# Side chains at a minibinder interface with thiamine-phosphate synthase

The starting design is a 71-residue minibinder that sits against bacterial thiamine-phosphate synthase through its second and third helices and the loop between them.

Target sequence: MEFSNVNWSLYAIIDKSFLGGRPIKQIAEALLEGGVGVIQLRDKTGDIRAFYDDALALKQVAAYHQAPFIVNDRADVAIAADADGVHVGQEDLPVPVVKALLGKDKIIGVSVHDLQEFERMAGHDPTYFGVGTIYKTATKSERNATGTAIIKQVRARTDKPIVAIGGIDVANAAPVIEAGADGVAVISALLCAPDVRTEAEAFIRTIQQTSKKKRPI

Starting binder sequence: MEEDDDEFVRELEERFERASKSGRISRKAFLAFRFLLNIDLSDFSEEEAKAFREQLGRRLEEYLEKLEEEQ

Modelled complex:
């Protein structure tokens, strides 16, 4: 496990509700072949049997591609499937609890939506921050979109990886990277694409081109 | 020897509850640990459920031991 070498550029969230009957391993393989550097399993169905089976399968696929496999929320499933880490939101298990359960060698991510949440979570020393919601999205309608300003504010306060999330697609990813995000987390823009591998490649090209412009030498 | 698992879970839950009452962990953290100790694995085979509980239980016990040794 080499977390210092994680490629945060494109972080794919495999949400069970967007699979449409496609085999989850096939989707994960296509995403990773397209350049995705981190995959997360998100399963809100309540079927722990299926969640666990999918986590075992995705761990294998991710390990083959030398990419971290992250479980959303369920630290119990993450431990049982030997996931590389867990991502939690503000309504999930507290970061200190998750860190204690997984241990110091695992990736712990946390969602923050404003500077107050960031400052509170920074004290718990997570591995990375998920920062959003950046653009308007049907997925999380209760929270107003923040735009990229929050990314600049968080970047100024931490060297930890920042993965921006919320309404991001190939057309609007460049300003997110310009604002200081290390990468973007994507759900439907990848999973609902006609060809997930090709869409992942398009994201990667955009992010790489933007990153080269930010580093003029 | 199935009763060993139930006794183990009860012991861990009681130890976490004591940690909560003494202020070493929050009430919210105790409730989260209690939930984790009591996950419904009825859809799993006996062998799978044992493996699941062993992985999780070891982590919870290790954390609790460190917590109880802490000052």
């Amino acid at each position: 496990m080499e977390f210092s070498n994680v490629n945060w550029s494109l972080y794919a969230i495999i949400d069970k509700s967007f699979l449409g009957g496609r085999p989850i391993k096939q989707i994960a393989e296509a995403l990773l072949e397209g350049g995705v550097g981190v995959i997360q399993l998100r399963d809100k169905t309540g079927d722990i049997r299926a969640f666990y089976d999918d986590a075992l399968a995705l761990k294998q696929v991710a390990a083959y591609h030398q990419a971290p496999f992250i479980v959303n929320d369920r630290a119990d499933v993450a431990i049982a499937a030997d996931a590389d880490g867990v991502h939690v939101g503000q309504e999930d298990l507290p970061v200190p609890v998750v860190k204690a359960l997984l241990g110091k060698d695992k990736i712990i991510g946390v969602s923050v939506h404003d500077l107050q949440e960031f400052e509170r979570m920074a004290g718990h020393d997570p591995t990375y921050f998920g920062v959003g919601t950046i653009y308007k999205t049907a997925t999380k309608s209760e929270r107003n979109a923040t735009g990229t300003a929050i990314i600049k504010q968080v970047r100024a306060r931490t060297d930890k990886p920042i993965v921006a999330i919320g309404g991001i697609d190939v057309a609007n990813a460049a300003p997110v990277i310009e604002a200081g995000a290390d990468g973007v987390a994507v759900i439907s823009a990848l999973l609902c694409a006609p060809d997930v591998r090709t869409e992942a490649e398009a994201f990667i090209r955009t992010i790489q081109q933007t990153s080269k412009k930010k580093r003029p030498i | 020897m199935e009763e060993d698992d139930d006794e183990f879970v009860r012991e861990l839950e009681e130890r976490f509850e004591r940690a909560s009452k003494s202020g070493r962990i929050s009430r919210k953290a105790f409730l989260a640990f209690r939930f984790l100790l009591n996950i419904d694995l009825s859809d799993f085979s006996e062998e799978e459920a044992k493996a699941f509980r062993e992985q999780l239980g070891r982590r919870l016990e290790e954390y609790l031991e460190k917590l109880e040794e802490e000052q």

All structures here are predicted, and every verdict on binding is computed from them rather than measured.

From binder helix 2, K28, A32, F33 and L36 lie along target P94, L93, V97, L101 and D76. The binder's loop reaches target D76 with I39, and target I48, R49 and Y52 with F44. Helix 3 runs from target R49 past D76, I79 and A80 to A100, L101 and L102. Each step makes one substitution in the working design, meaning the best binder so far, and is compared with it.

## Step 1: S45→A

Of the two, the working design and the S45→A variant, the better predicted binder is the working design. Binder S45 lies in the loop and has no steady contact with the target, yet with alanine the complex cannot be modelled reliably. The contacts do not explain this result.

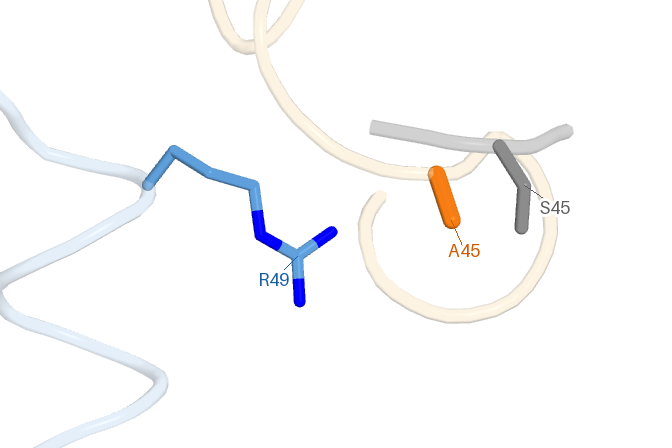
S45→A laid onto the earlier design's pose near target R49, with the old side chain in gray, the new one in orange and target residues in blue. Dashes in these pictures mark polar contacts in a single prediction; the text counts only contacts that most of the models share.

## Step 2: Y63→W

The Y63→W variant is predicted to leave this binder less able to bind the target. Y63, on binder helix 3, rests against target A100, while the tryptophan variant finds no convincing placement. Tryptophan keeps the aromatic character, but its larger double ring may fit this spot poorly.

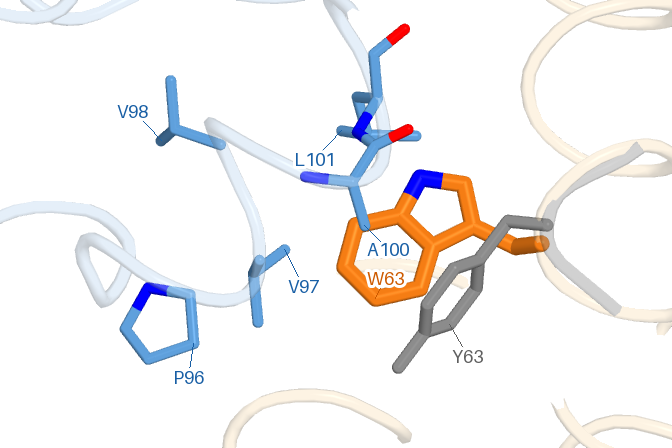
Y63→W laid onto the earlier design's pose, with target P96, V97, V98, A100 and L101.

## Step 3: F35→D

For F35→D, the prediction is a setback. F35, on binder helix 2, only grazes target R74, and with aspartate the binding arrangement becomes uncertain. An acid near an arginine looks attractive, but a salt bridge needs suitable geometry. The ring may also support the binder's own packing.

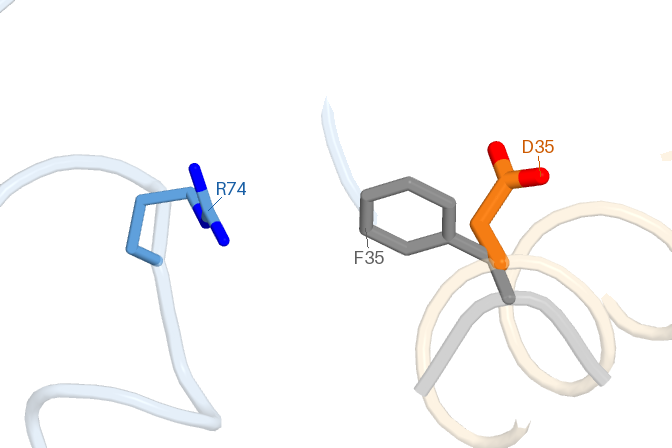
F35→D beside target R74.

## Step 4: F44→L

If you make F44→L, predicted binding goes down sharply. From the binder's loop, F44 lies against target I48, R49 and Y52, whereas the leucine variant has no dependable pose. Leucine is also hydrophobic, so the likely loss is the broad, flat ring that can cover these neighbours at once.

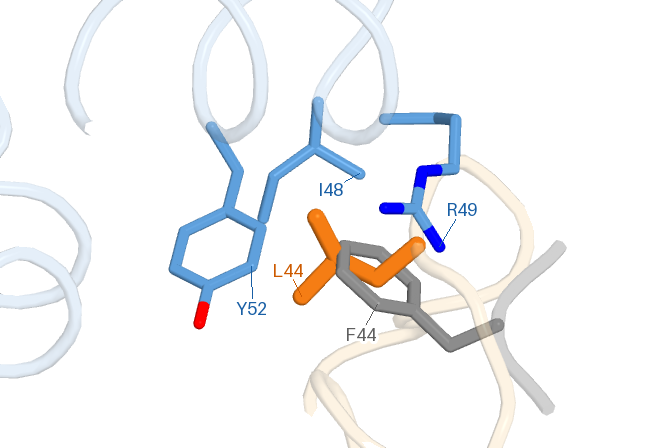
F44→L laid onto the earlier design's pose, with target I48, R49 and Y52.

## Step 5: E48→R

With E48→R, the modelled interface is far worse than that of the working design. E48, on binder helix 3, forms a salt bridge with target R49. Arginine removes the negative partner and offers a like charge instead, which plausibly explains why no trustworthy complex emerges.

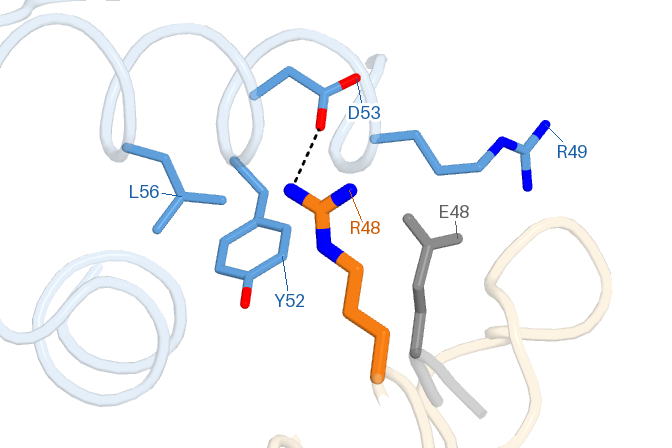
E48→R with target R49, Y52, D53 and L56.

## Step 6: D43→H

Between the working design and the D43→H variant, the prediction favors the working design. D43, in the binder's loop, leans on target R49 but also sits near the like charge of target D47. Histidine removes the acid, yet leaves the binder's position unresolved. Its bulkier ring may cost more than any relief from repulsion gains.

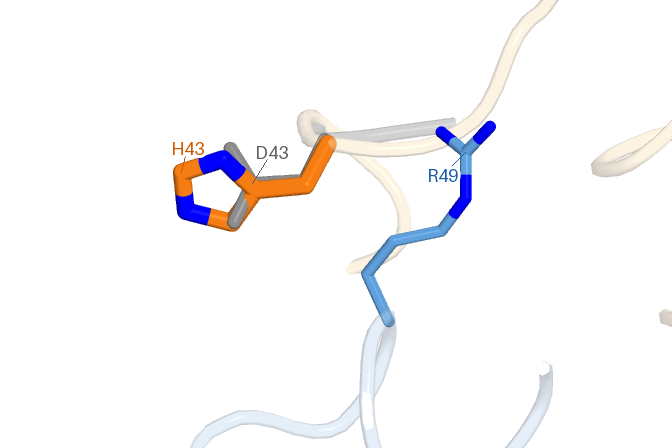
D43→H beside target R49.

## Step 7: F52→L

F52→L is expected to make the binder less able to bind. F52, on binder helix 3, lies against target D76 and A80, and the leucine variant cannot be placed with confidence. A shorter, branched side chain probably fills this space less well than a ring.

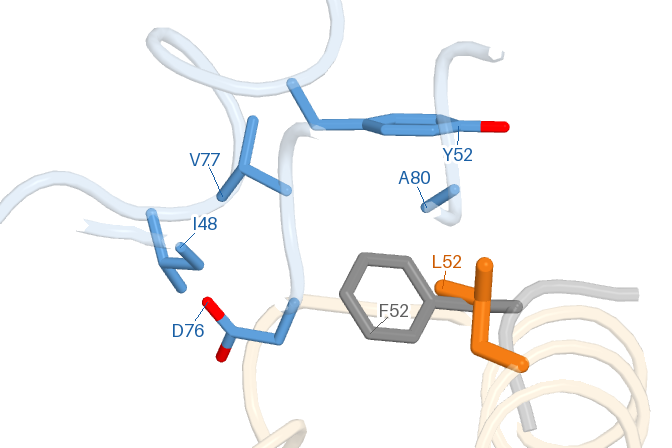
F52→L with target I48, Y52, D76, V77 and A80.

## Step 8: R59→S

R59→S amounts to a large predicted setback. R59, on binder helix 3, lays its side chain against target I79 and hydrogen-bonds to the backbone of target L102. With serine, no reliable pose remains. Serine can donate a hydrogen bond, but it is presumably much too short to do either job from here.

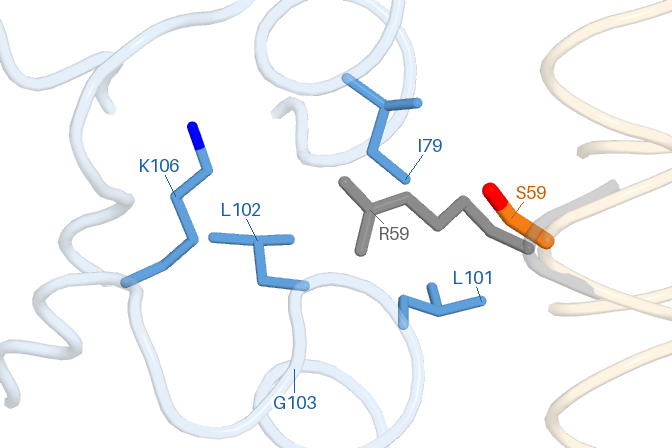
R59→S laid onto the earlier design's pose, with target I79, L101, L102, G103 and K106.

## Step 9: Y63→M

Make Y63→M, and computed binding falls. The contact between binder Y63 and target A100 again gives way to an uncertain complex. Since neither flexible methionine nor larger tryptophan matches tyrosine, its particular shape or its hydroxyl may matter, though this contact cannot tell us which.

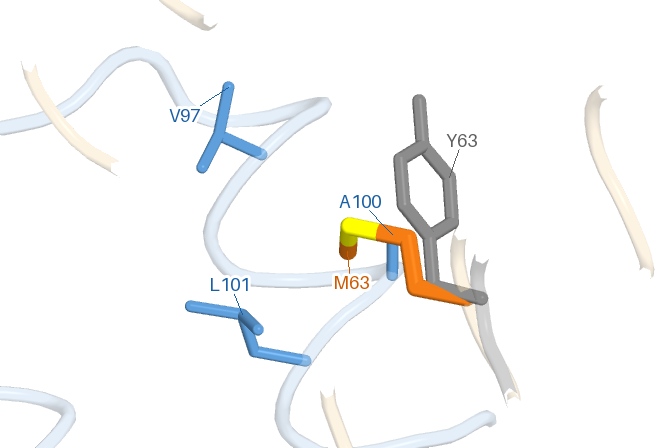
Y63→M laid onto the earlier design's pose, with target V97, A100 and L101.

## Step 10: D43→S

The predicted interface with D43→S is better than that of the working design. Binder D43 touches target R49 while sitting close to target D47. Serine only brushes target I48 and R49, and the pairing of like charges is gone. Histidine also removes the acid but fares worse, so the likely benefit is losing the charge while staying small. D43→S is carried forward into the working design.

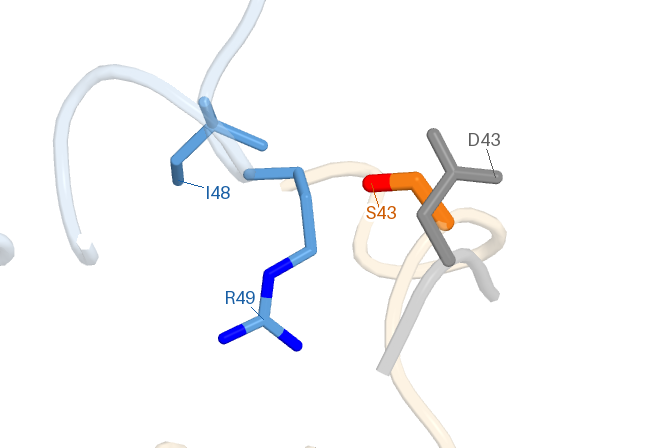
D43→S with target I48 and R49.

## Step 11: E48→S

Of the working design and the E48→S variant, the working design is by far the better predicted binder. Serine cannot reproduce the salt bridge from binder E48 to target R49, and the model settles on no dependable arrangement. Unlike arginine, serine adds no repulsion, so losing the acidic side chain appears sufficient to do the damage.

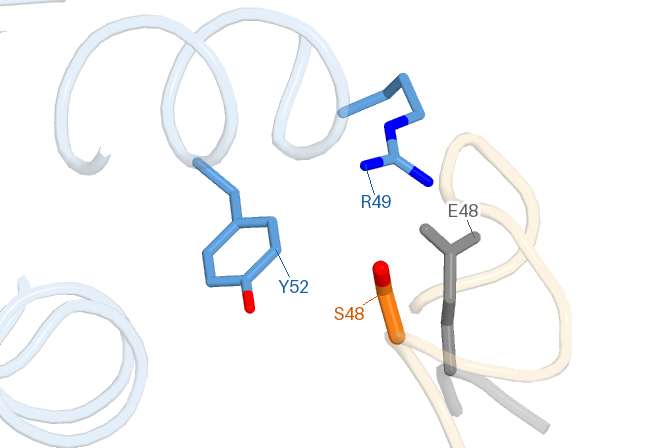
E48→S laid onto the earlier design's pose, with target R49 and Y52.

## Step 12: L56→E

The L56→E variant is predicted to be much less able to bind the target. L56, on binder helix 3, presses against target D76, and the glutamate variant lacks a credible pose. The substitution probably trades hydrophobic packing for a partly buried negative charge beside another acid.

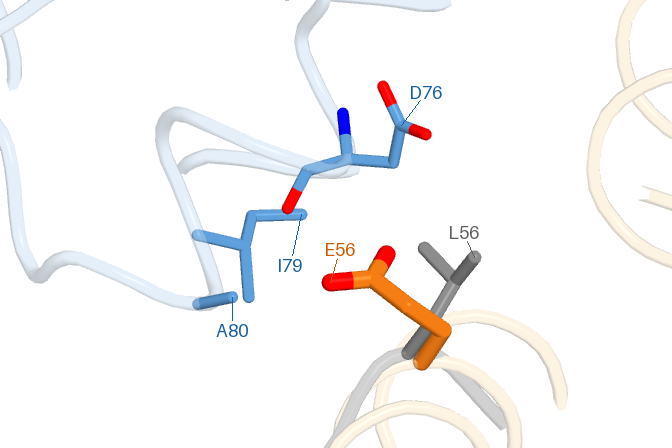
L56→E laid onto the earlier design's pose, with target D76, I79 and A80.

## Step 13: K28→Q

The computed verdict on K28→Q is a large setback. In the working design, K28 on binder helix 2 rests on target P94 and also hydrogen-bonds to the backbone of target Q90. Glutamine keeps the proline contact but loses the hydrogen bond. This suggests that lysine's reach and charged tip matter beyond its packing.

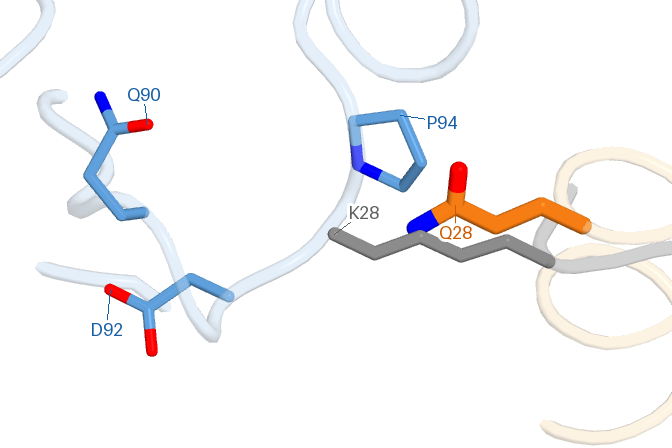
K28→Q with target Q90, D92 and P94.

## Step 14: F52→Y

If you make F52→Y, predicted binding goes up. Binder F52 contacts target I48, D76 and A80 in the working design. Tyrosine gives up the I48 contact, keeps the other two, and adds hydrogen bonds to target D76 and the backbone of target V77. Read alongside F52→L, this suggests that the ring fills the space while the hydroxyl satisfies polar groups within reach. F52→Y joins D43→S in the working design.

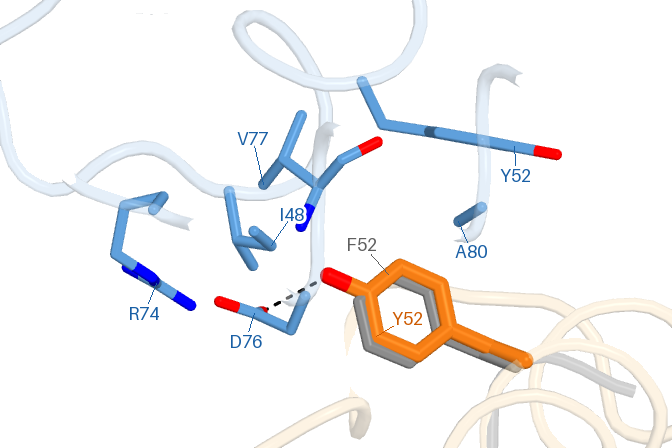
F52→Y with target I48, Y52, R74, D76, V77 and A80.

## Step 15: F44→L

With F44→L, the modelled interface is far worse than that of the working design, which now carries S43 and Y52. Binder F44 still covers target I48, R49 and Y52, and leucine once more leaves the pose in doubt. The two retained substitutions do not appear to make this ring dispensable.

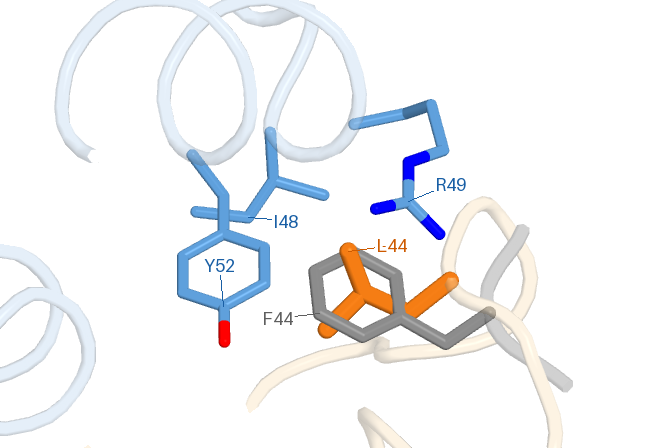
F44→L laid onto the earlier design's pose, with target I48, R49 and Y52.

## The final design

The best design overall is D43→S + F52→Y. It is predicted to bind far better than the starting design, and its interface is modelled with confidence.

Final binder sequence: MEEDDDEFVRELEERFERASKSGRISRKAFLAFRFLLNIDLSSFSEEEAKAYREQLGRRLEEYLEKLEEEQ

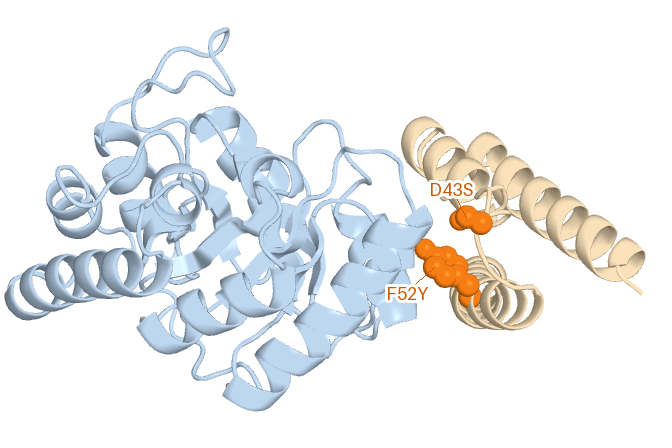
The whole final complex, with the target in pale blue, the binder in pale orange and the side chains changed by D43→S + F52→Y as orange spheres.

## What this target wants from a binder

Around target I48, R49 and Y52, the predictions favor an aromatic ring at binder position 44 and an acid at 48 to pair with the arginine. Binder position 43, near target D47, does best with small, neutral serine.

Around target D76, they favor hydrophobic packing with a well-placed hydrogen-bond donor: leucine at binder position 56 and tyrosine at 52. Binder L36 and I39 also contact this aspartate, and F33 and L60 cover target V97 and L101, though none of these four is tested.

The target's backbone appears to reward long, basic side chains. Binder K28 reaches target Q90, and in the final design binder R59 reaches target L101 and L102 while lying along I79. The predictions also prefer to keep binder F35 against target R74, Y63 against target A100, and S45 in the loop.

They disfavor leucine in place of the rings at binder positions 44 and 52, loss of the acid at 48, new acids at 35 or 56, histidine at 43, and shorter, neutral replacements for K28 and R59.